# Shaping an antibody against a DUF1145 domain-containing protein

The surface our antibody covers is a largely helical patch on a DUF1145 domain-containing protein. One helix presents leucines and a tryptophan before running into a short loop, and a neighboring helix adds a more polar face, rich in arginine and glutamine.

Target: MKALVGVGKCLVGLFWFGEVLNLFQVWPASVTTLYHFLSVVILGIHAFEAALASRLWGAQWVEPKYEKMQILVFGVFHLLALRDRQRQAVER

Starting antibody Fv: VH: EVQLVQSGGGLVQPGRSLRLSCTASGFDTSKSVASWVRQAPGKGLEWVGFILRKADGYTTEYAASVKGRFTISRDDSKSIAYLQMNSLKTEDTAVYYCTRLYNFVFYWGQGTLVTVSS VL: DVVMTQSPLSLPVTPGEPASISCRSSQSLVEYLGIVLLDWYLQKPGQSPQLLIYLASNRFSGVPDRFSGSGSGTDFTLKISRVEAEDVGVYYCMQRTPDLKLTFGPGTKVDIK

Co-folded model of the target and the binder:
């Protein structure tokens, strides 16, 4: 689970790095347009996930602003990390 | 280790006021929701109210039975939560527990008996 | 308000035997990703409530593994695989829906017969 979360966060991070590069017109025009479109779609999905998770579980988080930002960037991969942290209390 | 230590209970007459305190240790109290729960003698548990954490603007909510009479407050620099009980009624007689929601878990204090009797 | 019910309300048990306590809520306590917003407490005679199970199935630190929680939706179960004399007391389920206006079941008194 931790390896899947780490790999997933890394891939999403690379995606966002590519979008930052897109702001400096590094990519061809057709790629630029598609990349921006995908970035908006993914950000929308992550924003929905962040809002929903914060509403449902946010009071339980030690650092709610940090957790919301992580979901906004990494989406479900951060939600899986949060669920794993809940499980760790059982192991103690 | 997380600990909640309560103080301030006692016997009071109807119409009077009493303030309960709950001192927390073992975690950053500014990161937790503080709640009060009471248990009348021989009865079950009843939620009284809460005060949210600093990140949530310290918003408060109260059960209908105490709204307008009870006020919950906190001082995170002292790691204390308070329950100010005004216009006490005999039906407010109970053991009052403070609780703190931190990192998915509610922690409980030892309870403080409040008796409201003529 | 979320109404919580428990059955049985009284449970005489023989030491060494299993026990099972049911809790029901008036609305679903299951959220997406399978998180269930329900806790179980034991209140031993003369003591404050102590946490046994949080979020339906997670044992709190120091809780023996004879205690287990399960359930989803509106129906939840606390099981004690082998009851011991120290397990006597009143068991409460508690909901913690996102509004944090906590409600409790009426309690199940477990006693040695």

H: and L: mark the antibody's heavy and light chains, and residues without a prefix belong to the target. Numbering runs sequentially along each chain. All structures and binding effects here are computed, and none has been tested by experiment.

At the start, CDR-L1 lies over L52, W57 and L79, while the heavy-chain loops follow the stretch from G58 to P64. We compare each variant with the best design so far.

## 1. L:E31→D

We begin in CDR-L1 with L:E31→D, which is predicted to bind more weakly. The shorter acid still rests against W57 and even hydrogen-bonds to it, and L:I35 reaches R83. However, L:Y32 leaves L79 and H:L101 leaves A59, losses that may outweigh the gains. We keep the starting design.

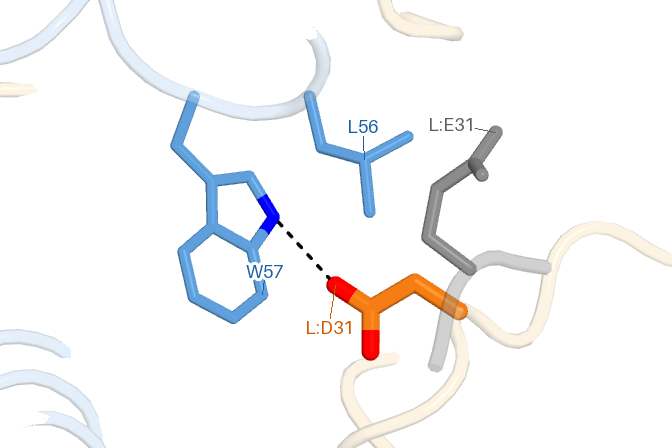
L:E31→D beside L56 and W57, with the old side chain in gray, the new one in orange and target residues in blue. In every panel, a dashed line is a polar contact in that particular model; the description keeps to bonds found in a majority of the models.

## 2. H:V33→S + L:L33→E + L:P98→T

With H:V33→S + L:L33→E + L:P98→T, in CDR-H1, CDR-L1 and CDR-L3, the modelled interface deteriorates sharply. The variant cannot be placed reliably on the target, so we have only the old contacts to consider. L:L33 lies against W57 and L79, L:P98 meets L56, and H:V33 grazes A59. Polar or charged groups plausibly suit these nonpolar partners poorly, though no single mutation can be blamed.

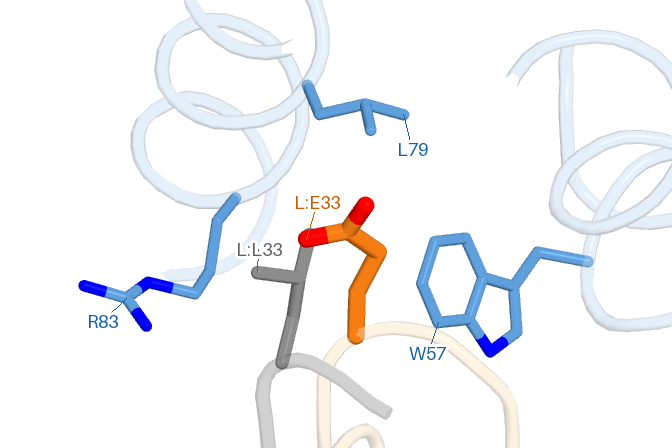
L:L33→E near W57, L79 and R83, with the variant superimposed on the earlier design's pose.

## 3. H:A55→I

The CDR-H2 mutation H:A55→I is predicted to bind more tightly. Alanine hardly reaches P64, whereas isoleucine settles against both P64 and K65. The added nonpolar surface appears to outweigh some loosening nearby, where H:R53 gives up P64 and its hydrogen bond to A59, and H:K31 packs less against E63. We carry this mutation forward.

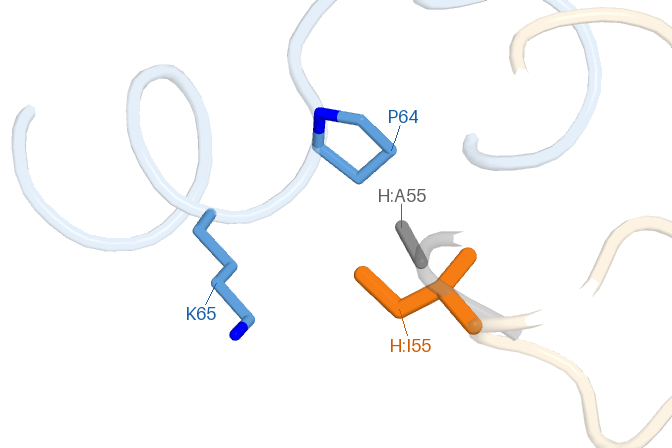
H:A55→I next to P64 and K65.

## 4. L:Y32→F + L:F60→W + L:T97→S

Changing all three light-chain CDRs through L:Y32→F + L:F60→W + L:T97→S is computed to be favorable. Without its hydroxyl, the ring at L:32 keeps W57 and L79 and also engages L52, A53 and L56, a nonpolar neighborhood that should suit phenylalanine. The larger L:W60 reaches V90, while L:97 has no lasting target contact before or after.

Nearby, L:V30 gains L56, although L:E31 leaves W57. We cannot divide the credit among the mutations, and all three enter the best design so far.

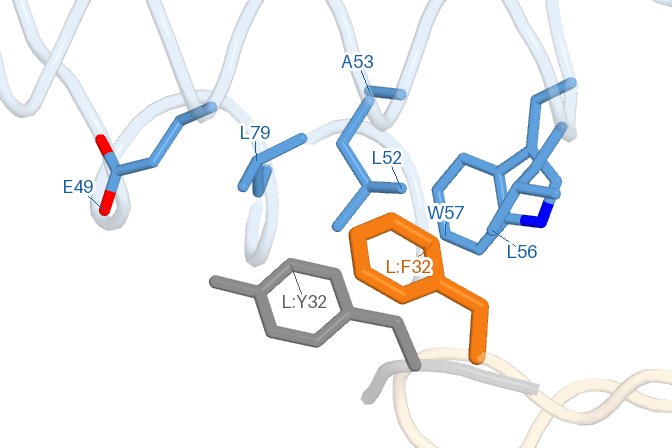
L:Y32→F among L52, A53, L56, W57 and L79.

## 5. L:V30→P

In CDR-L1, L:V30→P leaves predicted binding about the same. Valine sits against L56 and proline only brushes it, which suggests that this particular contact contributes little. Valine stays.

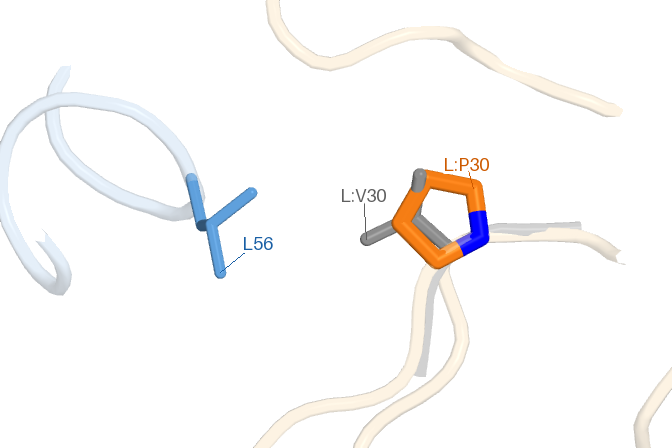
L:V30→P beside L56.

## 6. H:R53→V + H:Y102→F + L:S61→F

The combination H:R53→V + H:Y102→F + L:S61→F is predicted to destabilize the complex. In CDR-H2, arginine hydrogen-bonds to the backbone of G58 and W61 and lies against A59; the short, nonpolar valine does none of this. H:F104 also loses its backbone bond to Q60. Since H:F102 in CDR-H3 retains V62 and L:F61 in CDR-L2 gains E91, the missing arginine is the likeliest cause.

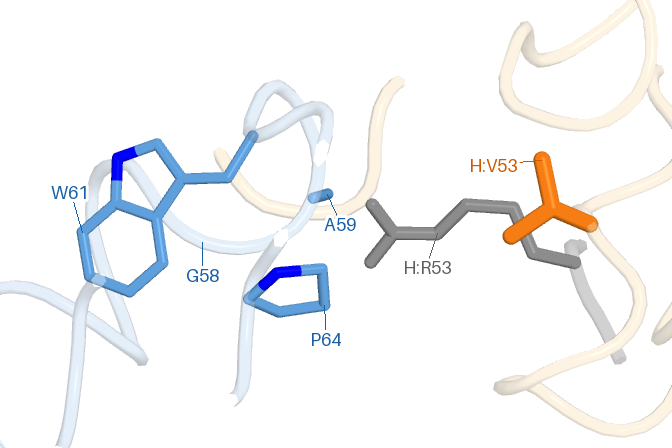
H:R53→V facing G58, A59, W61 and P64.

## 7. H:V33→P + H:N103→L + H:F104→W

The variant H:V33→P + H:N103→L + H:F104→W is predicted to bind about as well as the best design so far. H:33 remains at the fringe of A59, and in CDR-H3 leucine meets V62 as asparagine does. Tryptophan holds W57, Q60 and Q86 but gives up W61 and the backbone bond to Q60. The larger ring brings no evident benefit in this company, and we adopt none of these mutations.

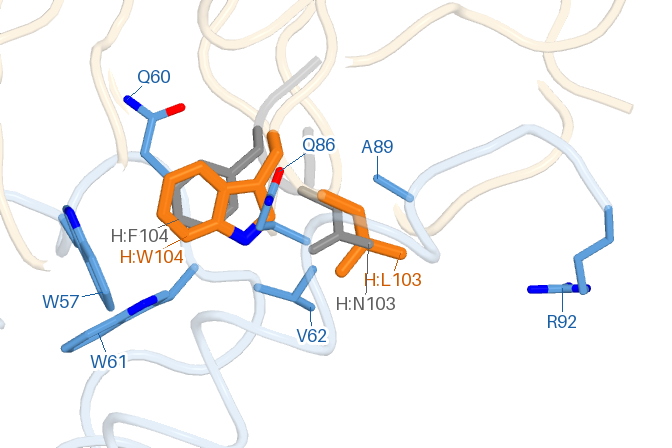
H:F104→W and H:N103→L with W57, Q60, W61, V62 and Q86.

## 8. L:N58→D + L:L100→P

With L:N58→D + L:L100→P, the modelled interface improves. In CDR-L2, an asparagine that only skims R87 becomes an aspartate that forms a salt bridge with it. In CDR-L3, proline keeps leucine's contact with A59 and may stiffen the loop. H:L101 regains A59, and H:F104 exchanges W57 for R85.

The charge pairing is an attractive explanation, but neither mutation is tested alone. We carry both forward.

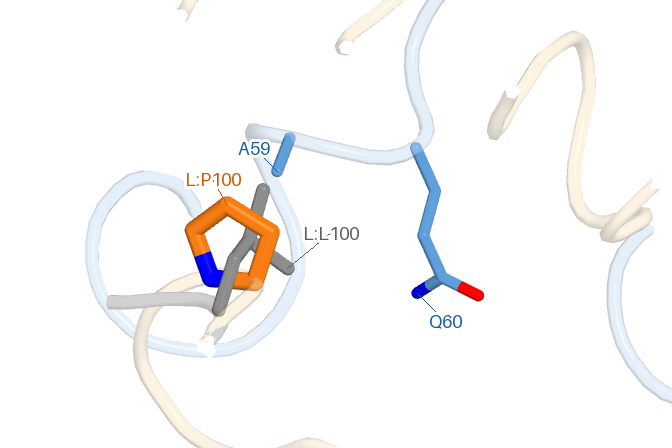
L:L100→P near A59 and Q60.

## 9. L:L37→I + L:S61→G

The pair L:L37→I + L:S61→G, in CDR-L1 and CDR-L2, is computed to be roughly neutral. Both positions make only glancing contacts before and after, L:37 around L56, Q60 and Q86, and L:61 near V90. L:S97 gains a hydrogen bond to the L56 backbone while L:P100 leaves A59, perhaps an even trade. The design stays unchanged.

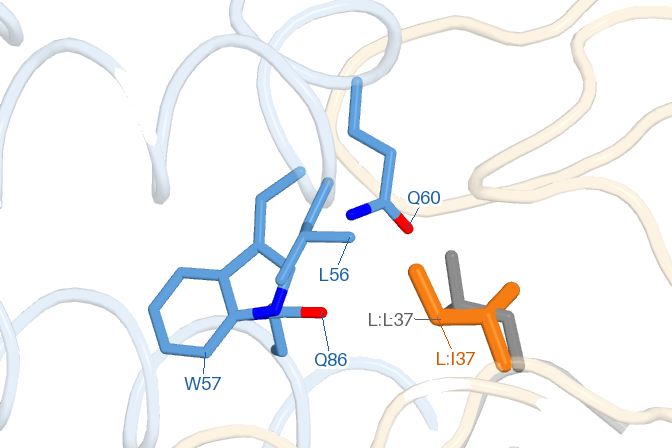
L:L37→I with L56, W57, Q60 and Q86.

## 10. L:P100→Y

Back in CDR-L3, the L:P100→Y variant is predicted to bind worse. Tyrosine still meets A59, but the backbone hydrogen bond between H:N103 and Q60 disappears. The bulky ring finds no new partner and may disturb how CDR-H3 sits, so proline remains.

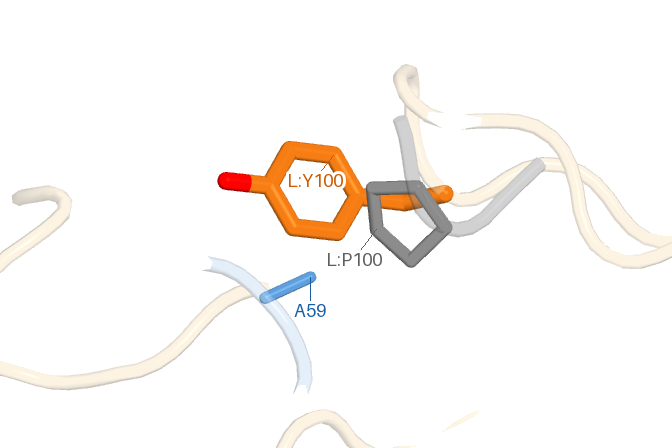
L:P100→Y beside A59.

## 11. H:F104→H + L:P100→Y

Together, H:F104→H + L:P100→Y are predicted to destabilize the complex severely. Tyrosine again contacts A59. In CDR-H3, histidine preserves the backbone bond to Q60 and the packing with Q60 and Q86, but this smaller, more polar ring loses W61 and R85. The setback exceeds that of tyrosine alone, so histidine seems to add its own cost, at least in this pairing.

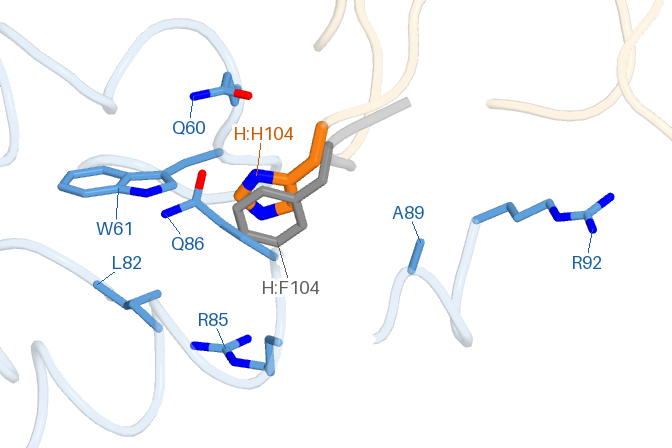
H:F104→H among Q60, W61, R85 and Q86.

## 12. H:Y102→I + H:F104→K + H:V105→Y

Rewriting CDR-H3 with H:Y102→I + H:F104→K + H:V105→Y is computed to be unfavorable. Isoleucine loses V62, and the new tyrosine finds no steady partner. Lysine abandons Q60 and W61 and instead hydrogen-bonds to the backbone of R85, Q86 and Q88, while L:Y54 slips off A89 and V90. The new polar bonds apparently fail to repay the lost packing.

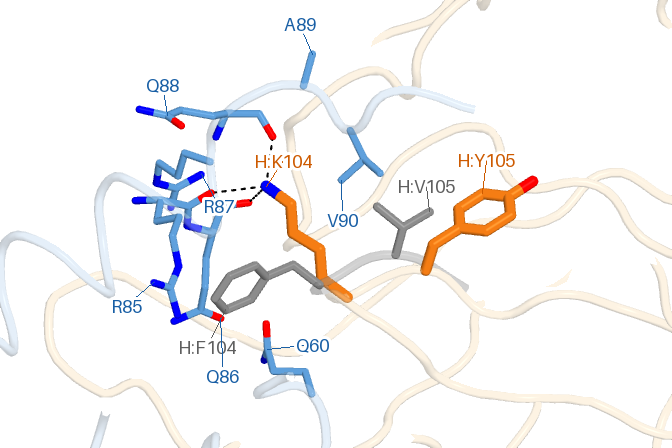
H:F104→K and H:V105→Y near Q60 and the stretch from R85 to V90.

## 13. L:F32→I

The single CDR-L1 mutation L:F32→I is predicted to weaken binding. Isoleucine retains L52, A53, L56 and W57 but falls short of L79. Its neighbor L:L33 trades W57 for L80, and farther away H:F104 loses R85 and L:Y54 loses A89. One possibility is that a side chain branched so close to the backbone fits awkwardly here and shifts the surrounding contacts.

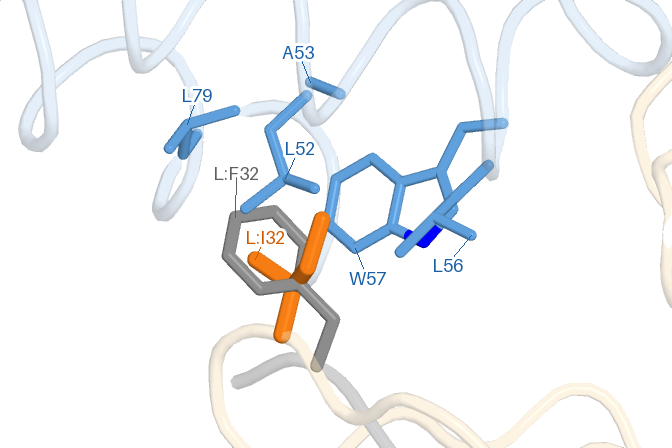
L:F32→I against L52, A53, L56, W57 and L79.

## 14. H:F104→R + L:G34→K

The modelled interface deteriorates with H:F104→R + L:G34→K, in CDR-H3 and CDR-L1. Arginine, like lysine before it, bonds to the backbone of R85, Q86 and Q88, losing W61 and the backbone bond to Q60. At L:34, glycine's backbone hydrogen bond to R87 disappears, and both L:Y54 and L:W60 leave A89. Each mutation brings positive charge toward an arginine-rich helix, so either could contribute.

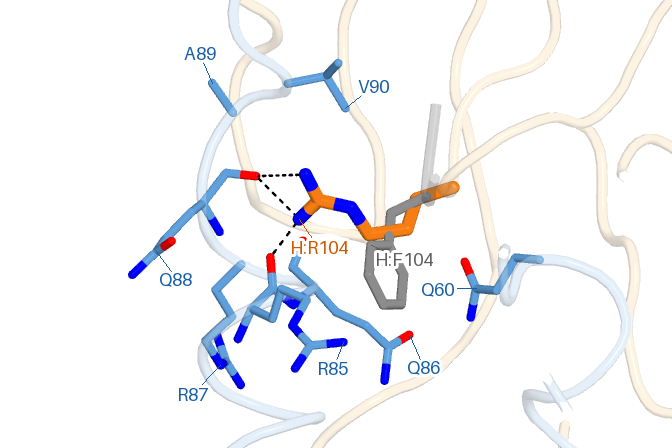
H:F104→R with Q60, R85, Q86, R87 and Q88.

## 15. L:F32→M

Returning to CDR-L1, L:F32→M makes little difference to predicted binding. Methionine covers L52, A53, L56 and W57, and L:L33 picks up R83. It misses L79 just as isoleucine does, so that loss alone cannot explain variant 13. A flexible, unbranched chain may simply fit this patch more easily. We retain phenylalanine.

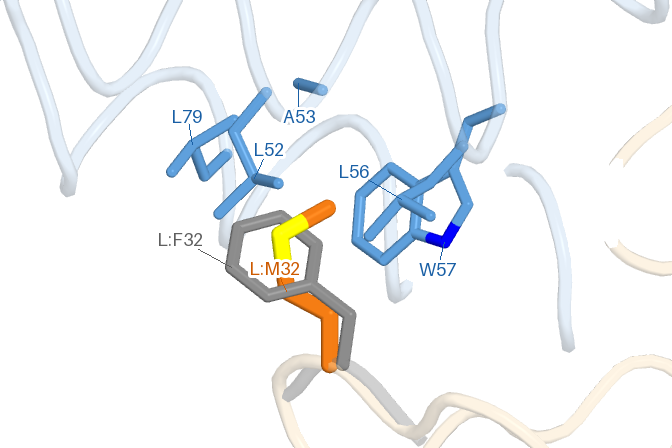
L:F32→M among L52, A53, L56, W57 and L79.

## 16. H:L101→G

Removing a CDR-H3 side chain with H:L101→G is computed to be about neutral. Leucine's packing against A59 and Q60 largely vanishes, along with the hydrogen bonds from H:F104 and L:R96 to Q60. However, L:D99 now touches A59 and bonds to Q60, which may compensate. Leucine stays in place.

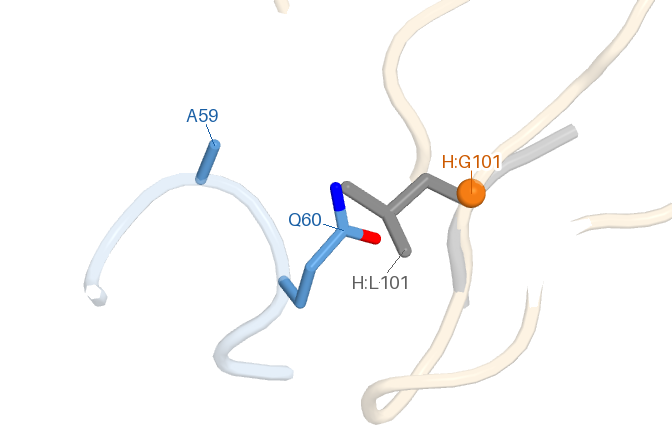
H:L101→G beside A59 and Q60.

## 17. L:I35→F + L:Y54→L

The variant L:I35→F + L:Y54→L is predicted to bind more weakly. In CDR-L1, phenylalanine keeps W57 and R83 but swaps R87 for L82. At framework position L:54, tyrosine hydrogen-bonds to the Q86 backbone and lies against A89 and V90, whereas leucine, shorter and without a hydroxyl, scarcely reaches that helix. H:N103 also loses its bond to Q60. Removing the tyrosine is a plausible cause, though the added bulk at L:35 may share the blame.

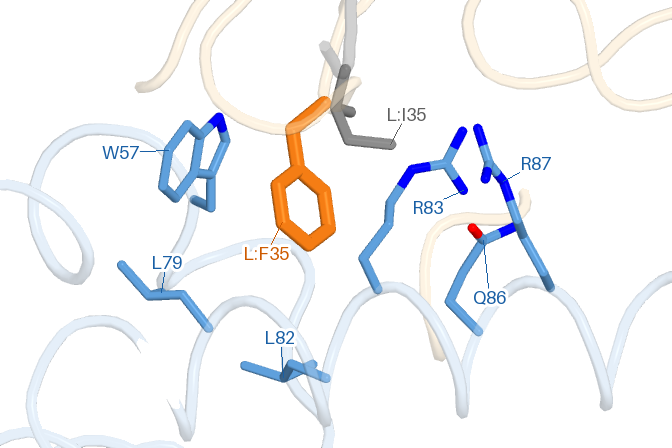
L:I35→F near W57, L82, R83 and R87.

## 18. H:F104→Q + L:F32→L

With H:F104→Q + L:F32→L, predicted binding is essentially unchanged. In CDR-H3, uncharged glutamine keeps Q60, R85 and Q86, loses W61 and the backbone bond to Q60, and gains a hydrogen bond to R92. In CDR-L1, leucine covers the same residues as methionine. L:Y54 and L:R96 lose hydrogen bonds, while L:L33 moves from W57 to L80 and R83. Gains and losses may cancel, and neither mutation is kept.

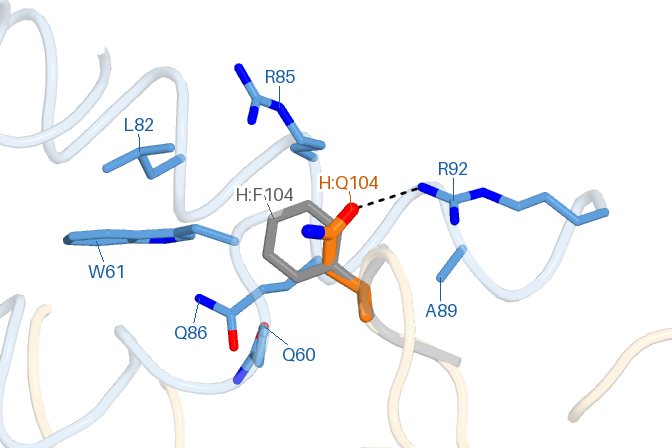
H:F104→Q with Q60, W61, R85, Q86 and R92.

## What this target wants from a binder

The best design overall is variant 8, which carries H:A55→I + L:Y32→F + L:N58→D + L:F60→W + L:T97→S + L:L100→P. It is predicted to bind far more tightly than the starting antibody, and its interface is modelled with confidence.

Final design: VH: EVQLVQSGGGLVQPGRSLRLSCTASGFDTSKSVASWVRQAPGKGLEWVGFILRKIDGYTTEYAASVKGRFTISRDDSKSIAYLQMNSLKTEDTAVYYCTRLYNFVFYWGQGTLVTVSS VL: DVVMTQSPLSLPVTPGEPASISCRSSQSLVEFLGIVLLDWYLQKPGQSPQLLIYLASDRWSGVPDRFSGSGSGTDFTLKISRVEAEDVGVYYCMQRSPDPKLTFGPGTKVDIK

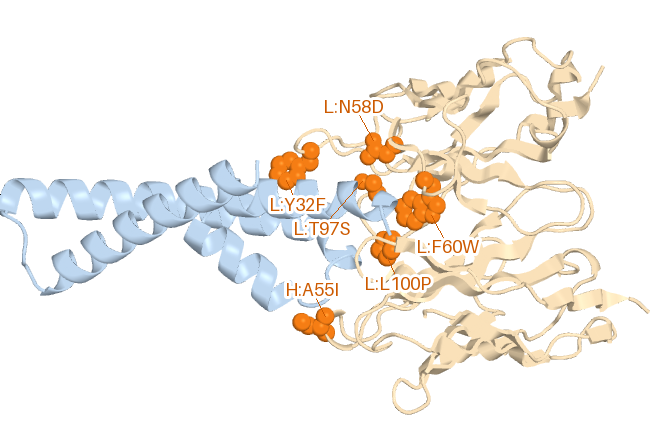
The whole final complex, with the target in pale blue, the binder in pale orange and side chains that differ from the start as orange spheres.

Over L52, A53, L56, W57 and L79, the predictions favor a nonpolar CDR-L1 surface built from L:F32, L:L33 and L:I35. At L:32, methionine does about as well as phenylalanine, and leucine is tolerated in the pairing tried.

Along G58 to K65, they favor arginine at H:53 to hydrogen-bond with the target backbone, a larger nonpolar residue such as isoleucine at H:55, and a compact proline at L:100. CDR-H3 covers Q60 and V62, with H:F104 spanning across to R85 and Q86. Tryptophan and glutamine at H:104 both appear in neutral variants, so a phenyl ring does not seem indispensable.

Against the arginine-rich helix, the favored design offers L:D58 and the backbone of L:G34 to R87, and lays the aromatic L:Y54 and L:W60 over A89 and V90.

Single mutations argue against aspartate at L:31, isoleucine at L:32 and tyrosine at L:100. With less certainty, combined mutations argue against an acid at L:33, lysine at L:34, histidine or positive charge at H:104, and removing H:R53 or L:Y54. Several variants gain hydrogen bonds and are still predicted to bind worse, so the predictions favor new polar contacts that leave the surrounding packing largely intact.